# Side-chain replacements in a nanobody designed against PulS

The nanobody covers a mostly helical surface of the pullulanase secretion protein PulS from Enterobacterales. Leucines and a phenylalanine lie there among polar and charged side chains, beside a short loop that joins two helices. All structures and outcomes described here are computed, and none rests on a binding measurement.

Target sequence: MRGLMLLTAVVPLMLVGCQQATTPVTPLTQASQAHQIASLIAGTRYLKNQCAYPGLPADGQIELAAYKAADRRGWQLTSGVAERSEQLYQQLLHDATPQAIQCQEFRQLLQPFITTLPKA

Starting nanobody sequence: EVQLVESGGGVVQPGGSLRLSCAASGFTFMDYSMSWVRQAPGKGPEWVSRIIAALGITYYADSVKGRFTISRDNSKNTLYLQMNSLRPEDTALYYCARWDSSSQRYDSSSQGTLVTVSS

Computed backbone of the complex, before any changes:
Amino acid sequence: MRGLMLLTAVVPLMLVGCQQATTPVTPLTQASQAHQIASLIAGTRYLKNQCAYPGLPADGQIELAAYKAADRRGWQLTSGVAERSEQLYQQLLHDATPQAIQCQEFRQLLQPFITTLPKA
Amino acid sequence: EVQLVESGGGVVQPGGSLRLSCAASGFTFMDYSMSWVRQAPGKGPEWVSRIIAALGITYYADSVKGRFTISRDNSKNTLYLQMNSLRPEDTALYYCARWDSSSQRYDSSSQGTLVTVSS
Repeated sequence: MRGLMLLTAVVPLMLVGCQQATTPVTPLTQASQAHQIASLIAGTRYLKNQCAYPGLPADGQIELAAYKAADRRGWQLTSGVAERSEQLYQQLLHDATPQAIQCQEFRQLLQPFITTLPKA
Repeated sequence: EVQLVESGGGVVQPGGSLRLSCAASGFTFMDYSMSWVRQAPGKGPEWVSRIIAALGITYYADSVKGRFTISRDNSKNTLYLQMNSLRPEDTALYYCARWDSSSQRYDSSSQGTLVTVSS
């Protein structure tokens, strides 16, 4: 019975997190939150630059809108989101998926975000 | 140090379902586009599906659209392939592969898990 006291190792880790946890929702890590926001920026830049999607604003406006989307979700983004978005943008440029197919999917997927952007 | 280990293969009757898993380690999983590839006996590799790093967008070969679903759980470093409505022509060795955008090639793959669809 005492050899099964693995409870001590689990309990301390859970107690460390309890102060911050107001919800049992499996929270995205800050890294995953930053990755999603960086992806949103990179994908919208891809639409603008590679897909010739009309009316998209300058990159700074895209970034501000993405940060607002994070704020509405209660996400506190770490530093480095802009650097990560550039890395993801370069990955999109060199992905195995043909550009025409990516453009088709991103136009459809990013519509809810695009409607929040100022017109260029 | 990059490792991709797949599981979930087996024998199933036509119309059945299987779920393949691919556990990744040794790299930042969420930063990479991932694919499932299959190789039927006596045939060359056939790309099946891709999930890209940005926004988790998914793509499928025409032969599997509507029947197969690729997904990833970045918290578990795991790639999945849900295969429904399986047909005898889906019989193949299935493996997962990591796309390297800088070299524009798959630079790592798993060894493969056999899926057999037969009565």

Numbering is sequential along each chain and follows no antibody scheme. Each mutant is built on, and compared with, the best design so far, called the baseline.

## A54S

Binder Ala54, which rests against target Leu92, becomes serine. The mutant ranks far worse and is set aside. Ser54 still meets Leu92, but the neighbouring binder Leu55 loses its backbone hydrogen bond to target Ser39. A hydroxyl probably suits this nonpolar contact poorly and unsettles the loop.

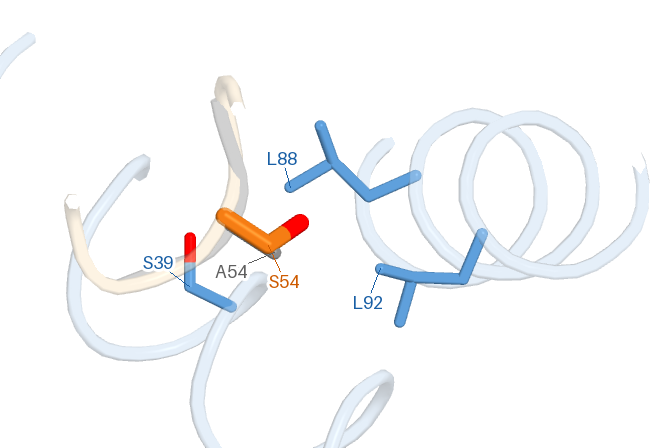
A54S beside target Ser39, Leu88 and Leu92, with the old side chain gray, the new one orange and target residues blue. Only one of the repeated predictions is pictured each time, with dashes for its possible hydrogen bonds; the description keeps to bonds found in a majority of the models.

## L55G

Glycine replaces binder Leu55, which lies against target Ser39, Leu109 and Leu110. Predicted affinity is much lower, so leucine stays. The backbone hydrogen bond to Ser39 survives while the packing disappears, suggesting that the bond cannot compensate for lost hydrophobic contact.

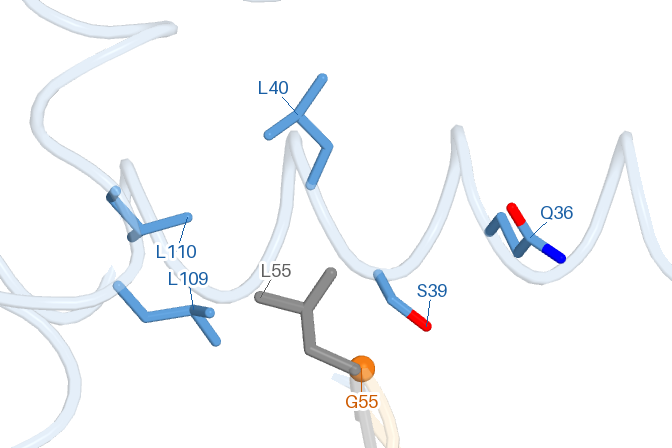
L55G with target Ser39, Leu40, Leu109 and Leu110.

## I52S and Q104E

Binder Ile52, touching target Phe106, becomes serine, and binder Gln104, touching target His94, becomes glutamate. This mutant is a poorer predicted binder and is dropped. Glu104 adds a hydrogen bond to His94, but Ser52 has no lasting contact, and binder Ser33 loses its bond to target Asp95. The losses seem to outweigh the gain, although neither replacement is tested alone.

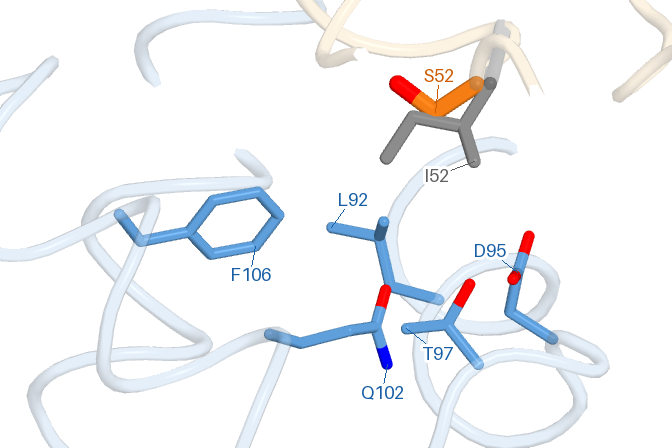
I52S among target Leu92, Asp95 and Phe106.

## I52S and Q104R

Serine again replaces binder Ile52 beside target Phe106, now with arginine replacing binder Gln104 beside target His94. The pair ranks far worse than the baseline, which stands. Ser52 again lacks a steady partner, while Arg104 touches and hydrogen-bonds to His94. Only position 104 differs from the previous mutant, so arginine appears less suitable than glutamate in this background, for reasons the contacts do not reveal.

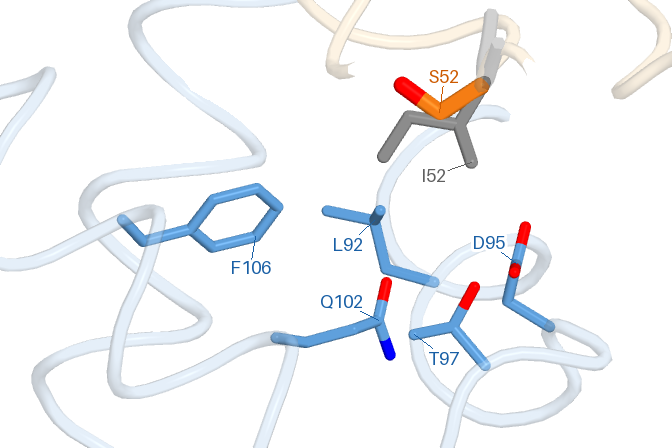
I52S with target Thr97, Gln102 and Phe106.

## R50S and I57L

Binder Arg50, which touches target Ala96 and hydrogen-bonds to Thr97, becomes serine. Binder Ile57, lying on target Glu105, Phe106 and Leu109, becomes leucine. The combination is predicted to be very harmful and is discarded. Leu57 keeps the same partners, whereas Ser50 no longer engages the target loop. Lost reach at position 50 is a plausible cause, but leucine may contribute.

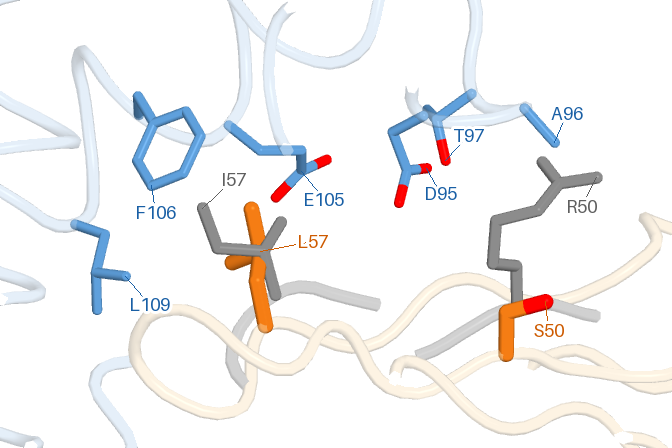
R50S and I57L with target Ala96, Thr97, Glu105, Phe106 and Leu109.

## A54M

Methionine takes the place of binder Ala54, next to target Leu92. Predicted affinity is lower, and alanine is retained. Met54 additionally reaches target Ser39 and Ala42, but binder Leu55 loses its backbone bond to Ser39 and its contact with target Leu110. Serine also costs that bond, so side chains larger than alanine may disturb the seating of Leu55.

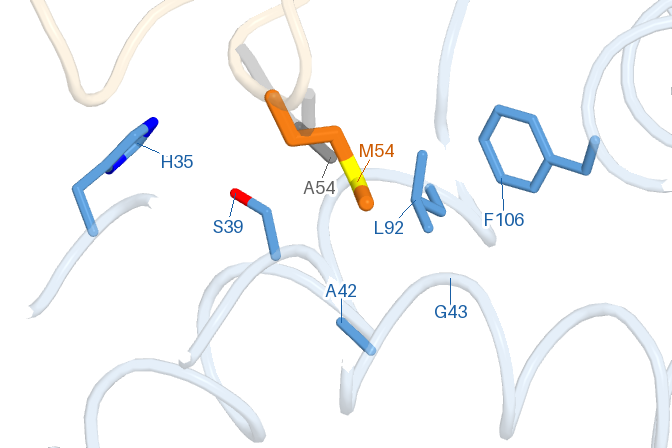
A54M among target His35, Ser39, Ala42 and Leu92.

## S33E and I57L

Binder Ser33, hydrogen-bonded to target Asp95, becomes glutamate, while leucine replaces binder Ile57 against target Glu105, Phe106 and Leu109. The mutant ranks worse and is not kept. Leu57 preserves those contacts, but Glu33 brings a negative charge close to Asp95. Binder Trp99 loses its contact with Asp95 and its bond to the target His94 backbone, and binder Arg50 leaves target Ala96. Repulsion probably disturbs this region, though the effect of Leu57 cannot be separated.

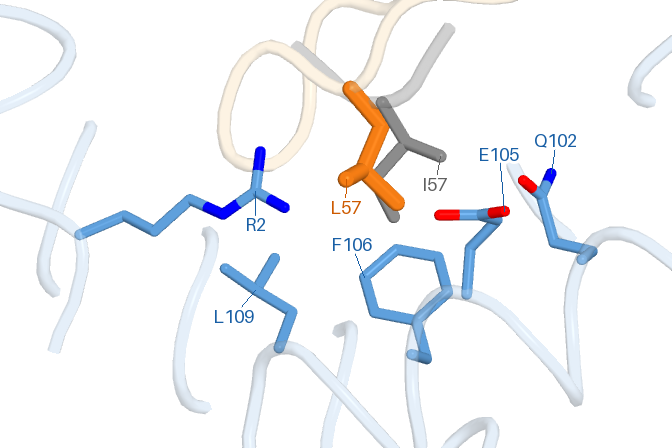
I57L beside target Glu105, Phe106 and Leu109.

## L55Q and Q104L

Glutamine replaces binder Leu55, which contacts target Ser39, Leu109 and Leu110, and leucine replaces binder Gln104 at target His94. The result is a much poorer predicted binder, leaving the baseline unchanged. The nanobody cannot be placed reliably, so its new contacts are unknown. A polar amide on the leucine patch is a reasonable suspect given L55G, but this pair does not isolate it.

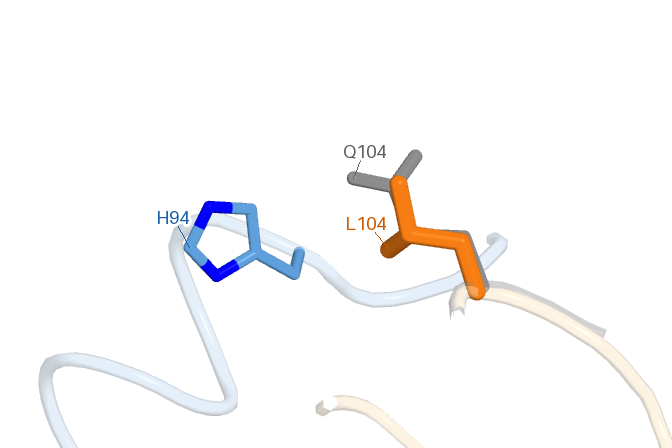
Q104L near target His94, with the mutant superimposed on the baseline pose.

## I57V

Binder Ile57, in contact with target Glu105, Phe106 and Leu109, is shortened to valine. The mutant ranks better and becomes the baseline. Val57 keeps Glu105 and Phe106 and gives up Leu109. Valine retains the branching of isoleucine near the backbone with one carbon fewer and may fit more easily, although the contacts alone do not explain the gain.

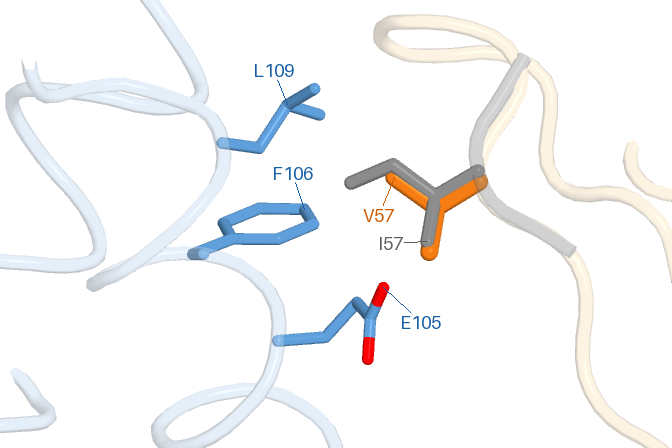
I57V with target Glu105, Phe106 and Leu109.

## S101D

Aspartate replaces binder Ser101, which sits against target Gln91 and His94. The replacement is predicted to be harmful, so serine stays. Asp101 touches only Gln91. A carboxylate is costly to remove from water, and it apparently finds no compensating partner here.

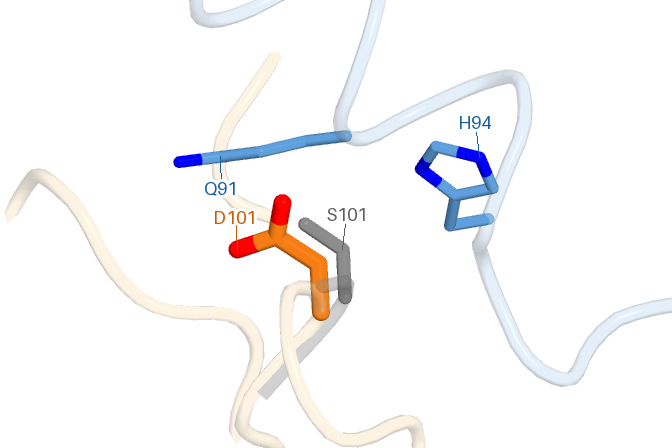
S101D beside target Gln91 and His94.

## Y59Q and S101L

Binder Tyr59 spans target Thr97, Ile101, Gln102 and Glu105 and, in this baseline, hydrogen-bonds to Gln102. It becomes glutamine, while binder Ser101, beside target Gln91 and His94, becomes leucine. Predicted affinity is far lower, and both replacements are dropped. No dependable binding arrangement emerges. Loss of the broad ring, crowding at binder position 101, or both could be responsible.

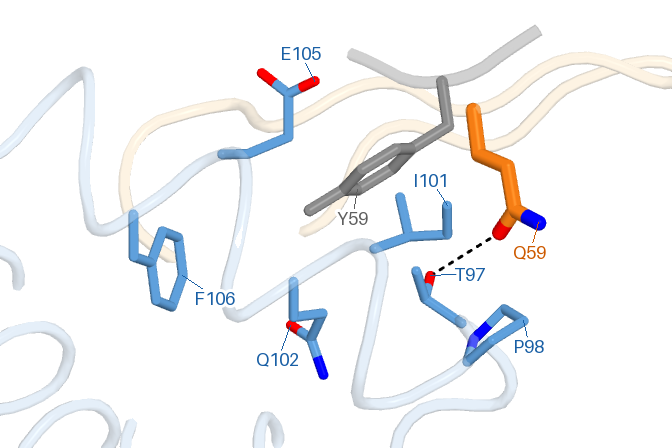
Y59Q among target Thr97, Ile101, Gln102 and Glu105.

## R50Y

Binder Arg50, the partner of target Ala96 and Thr97, becomes tyrosine. This mutant ranks worse, and arginine remains. Tyr50 touches target Asp95 and Ala96 and hydrogen-bonds to Asp95, but the Thr97 bond is gone, the nanobody shifts, and binder Leu55 loses a contact with target Leu40. The rigid ring may be unable to reproduce the flexible reach of arginine.

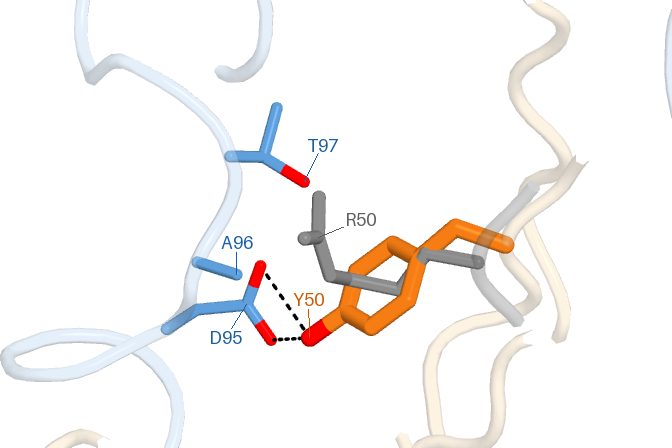
R50Y with target Asp95, Ala96 and Thr97.

## Y59Q

Glutamine replaces binder Tyr59 over target Thr97, Ile101, Gln102 and Glu105, this time alone. The mutant is a poorer predicted binder and is set aside. Gln59 only grazes Thr97 and Ile101, and binder Leu55 loses its bond to target Ser39 and its contact with Leu40. The ring probably helps seat the wider interface. The steeper fall of the earlier pair suggests that S101L adds harm in that background.

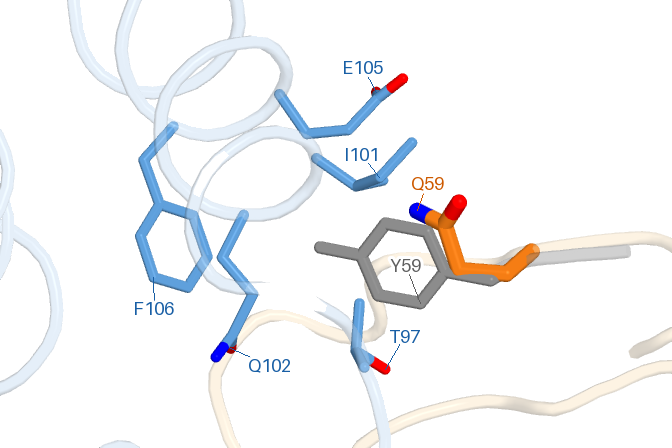
Y59Q beside target Thr97, Ile101, Gln102, Glu105 and Phe106.

## M30N and D31L

Binder Met30, which touches target Ala31 and His35 and forms a backbone hydrogen bond to His35, becomes asparagine. Binder Asp31, with a salt bridge to target Arg84 and a backbone hydrogen bond to Gln91, becomes leucine. Predicted affinity is higher, and both replacements join Val57 in the baseline.

Asn30 simply rests on His35, while Leu31 lies against target Arg84, Gln87 and Leu88. Binder Ser101 gains hydrogen bonds to the backbone of target Gln91 and His94. Nonpolar packing along this helix may be worth more than a salt bridge that competes with water, but neither replacement can be credited alone.

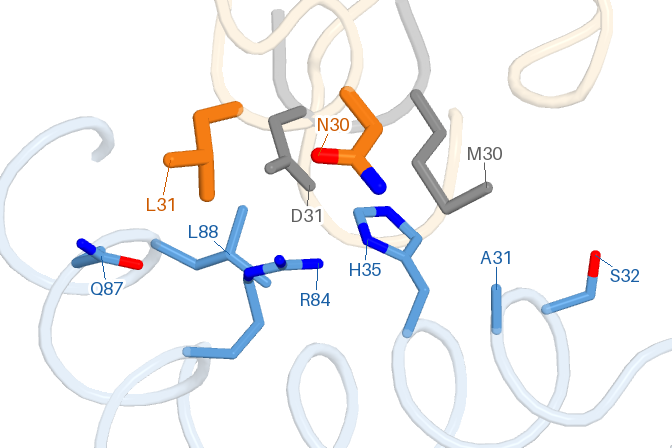
M30N and D31L with target His35, Arg84, Gln87 and Leu88.

## N30R and R50G

Arginine replaces binder Asn30 at target His35, and glycine replaces binder Arg50 at target Ala96 and Thr97. Together they are predicted to be very harmful, so the baseline holds. The position of the nanobody is too uncertain to assign contacts. The result agrees with the other mutants lacking Arg50, although Arg30 may also matter.

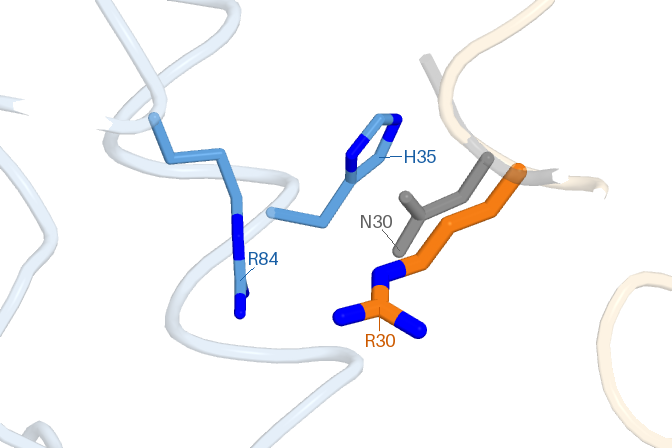
N30R near target His35 and Arg84.

## L55G and Q104K

Binder Leu55, now against target Ser39, Phe106, Leu109 and Leu110, becomes glycine, and binder Gln104, against target His94, becomes lysine. The mutant ranks far worse and is discarded. Its modelled placement is unreliable. L55G alone is strongly unfavourable in the starting design and could account for this result, leaving the role of lysine unresolved.

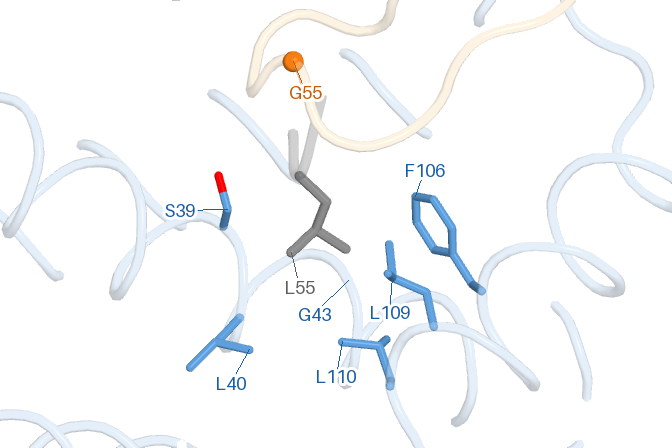
L55G with target Ser39, Phe106, Leu109 and Leu110, with the mutant superimposed on the baseline pose.

## The resulting design and the preferences of PulS

The best design overall carries M30N, D31L and I57V. It ranks far better than the start, and its interface is predicted with confidence.

Final sequence: EVQLVESGGGVVQPGGSLRLSCAASGFTFNLYSMSWVRQAPGKGPEWVSRIIAALGVTYYADSVKGRFTISRDNSKNTLYLQMNSLRPEDTALYYCARWDSSSQRYDSSSQGTLVTVSS

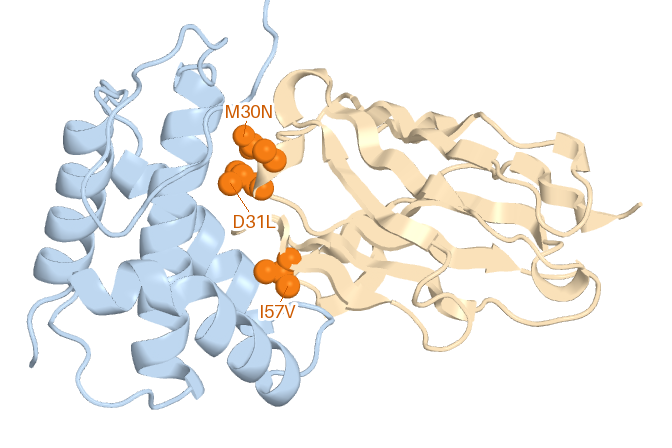
The whole final complex, with the target pale blue, the binder pale orange and the M30N, D31L and I57V side chains as orange spheres.

The predictions favor a binder with a hydrophobic Leu55 on target Phe106, Leu109 and Leu110, flanked by a small Ala54 and a compact Val57, and with an aromatic Tyr59 across target Thr97, Ile101, Gln102 and Glu105. Around the target loop, they favor binder Arg50 reaching Thr97 and small, neutral serines at binder positions 33 and 101. Binder Ala53 and Trp99 also supply hydrogen bonds but are never varied. Asn30 and Leu31 are favored as a pair, with the leucine against the target helix bearing Leu88.

The predictions argue against stripping the side chain from binder position 55, enlarging 54, replacing Arg50, losing the ring at 59, or placing acidic groups at 33 or 101, though the evidence at 33 comes from a double mutant. Binder Ile52 and Gln104 change only in pairs, all unfavourable, so keeping them is the cautious choice, even though Ile52 has no steady target contact in the final model.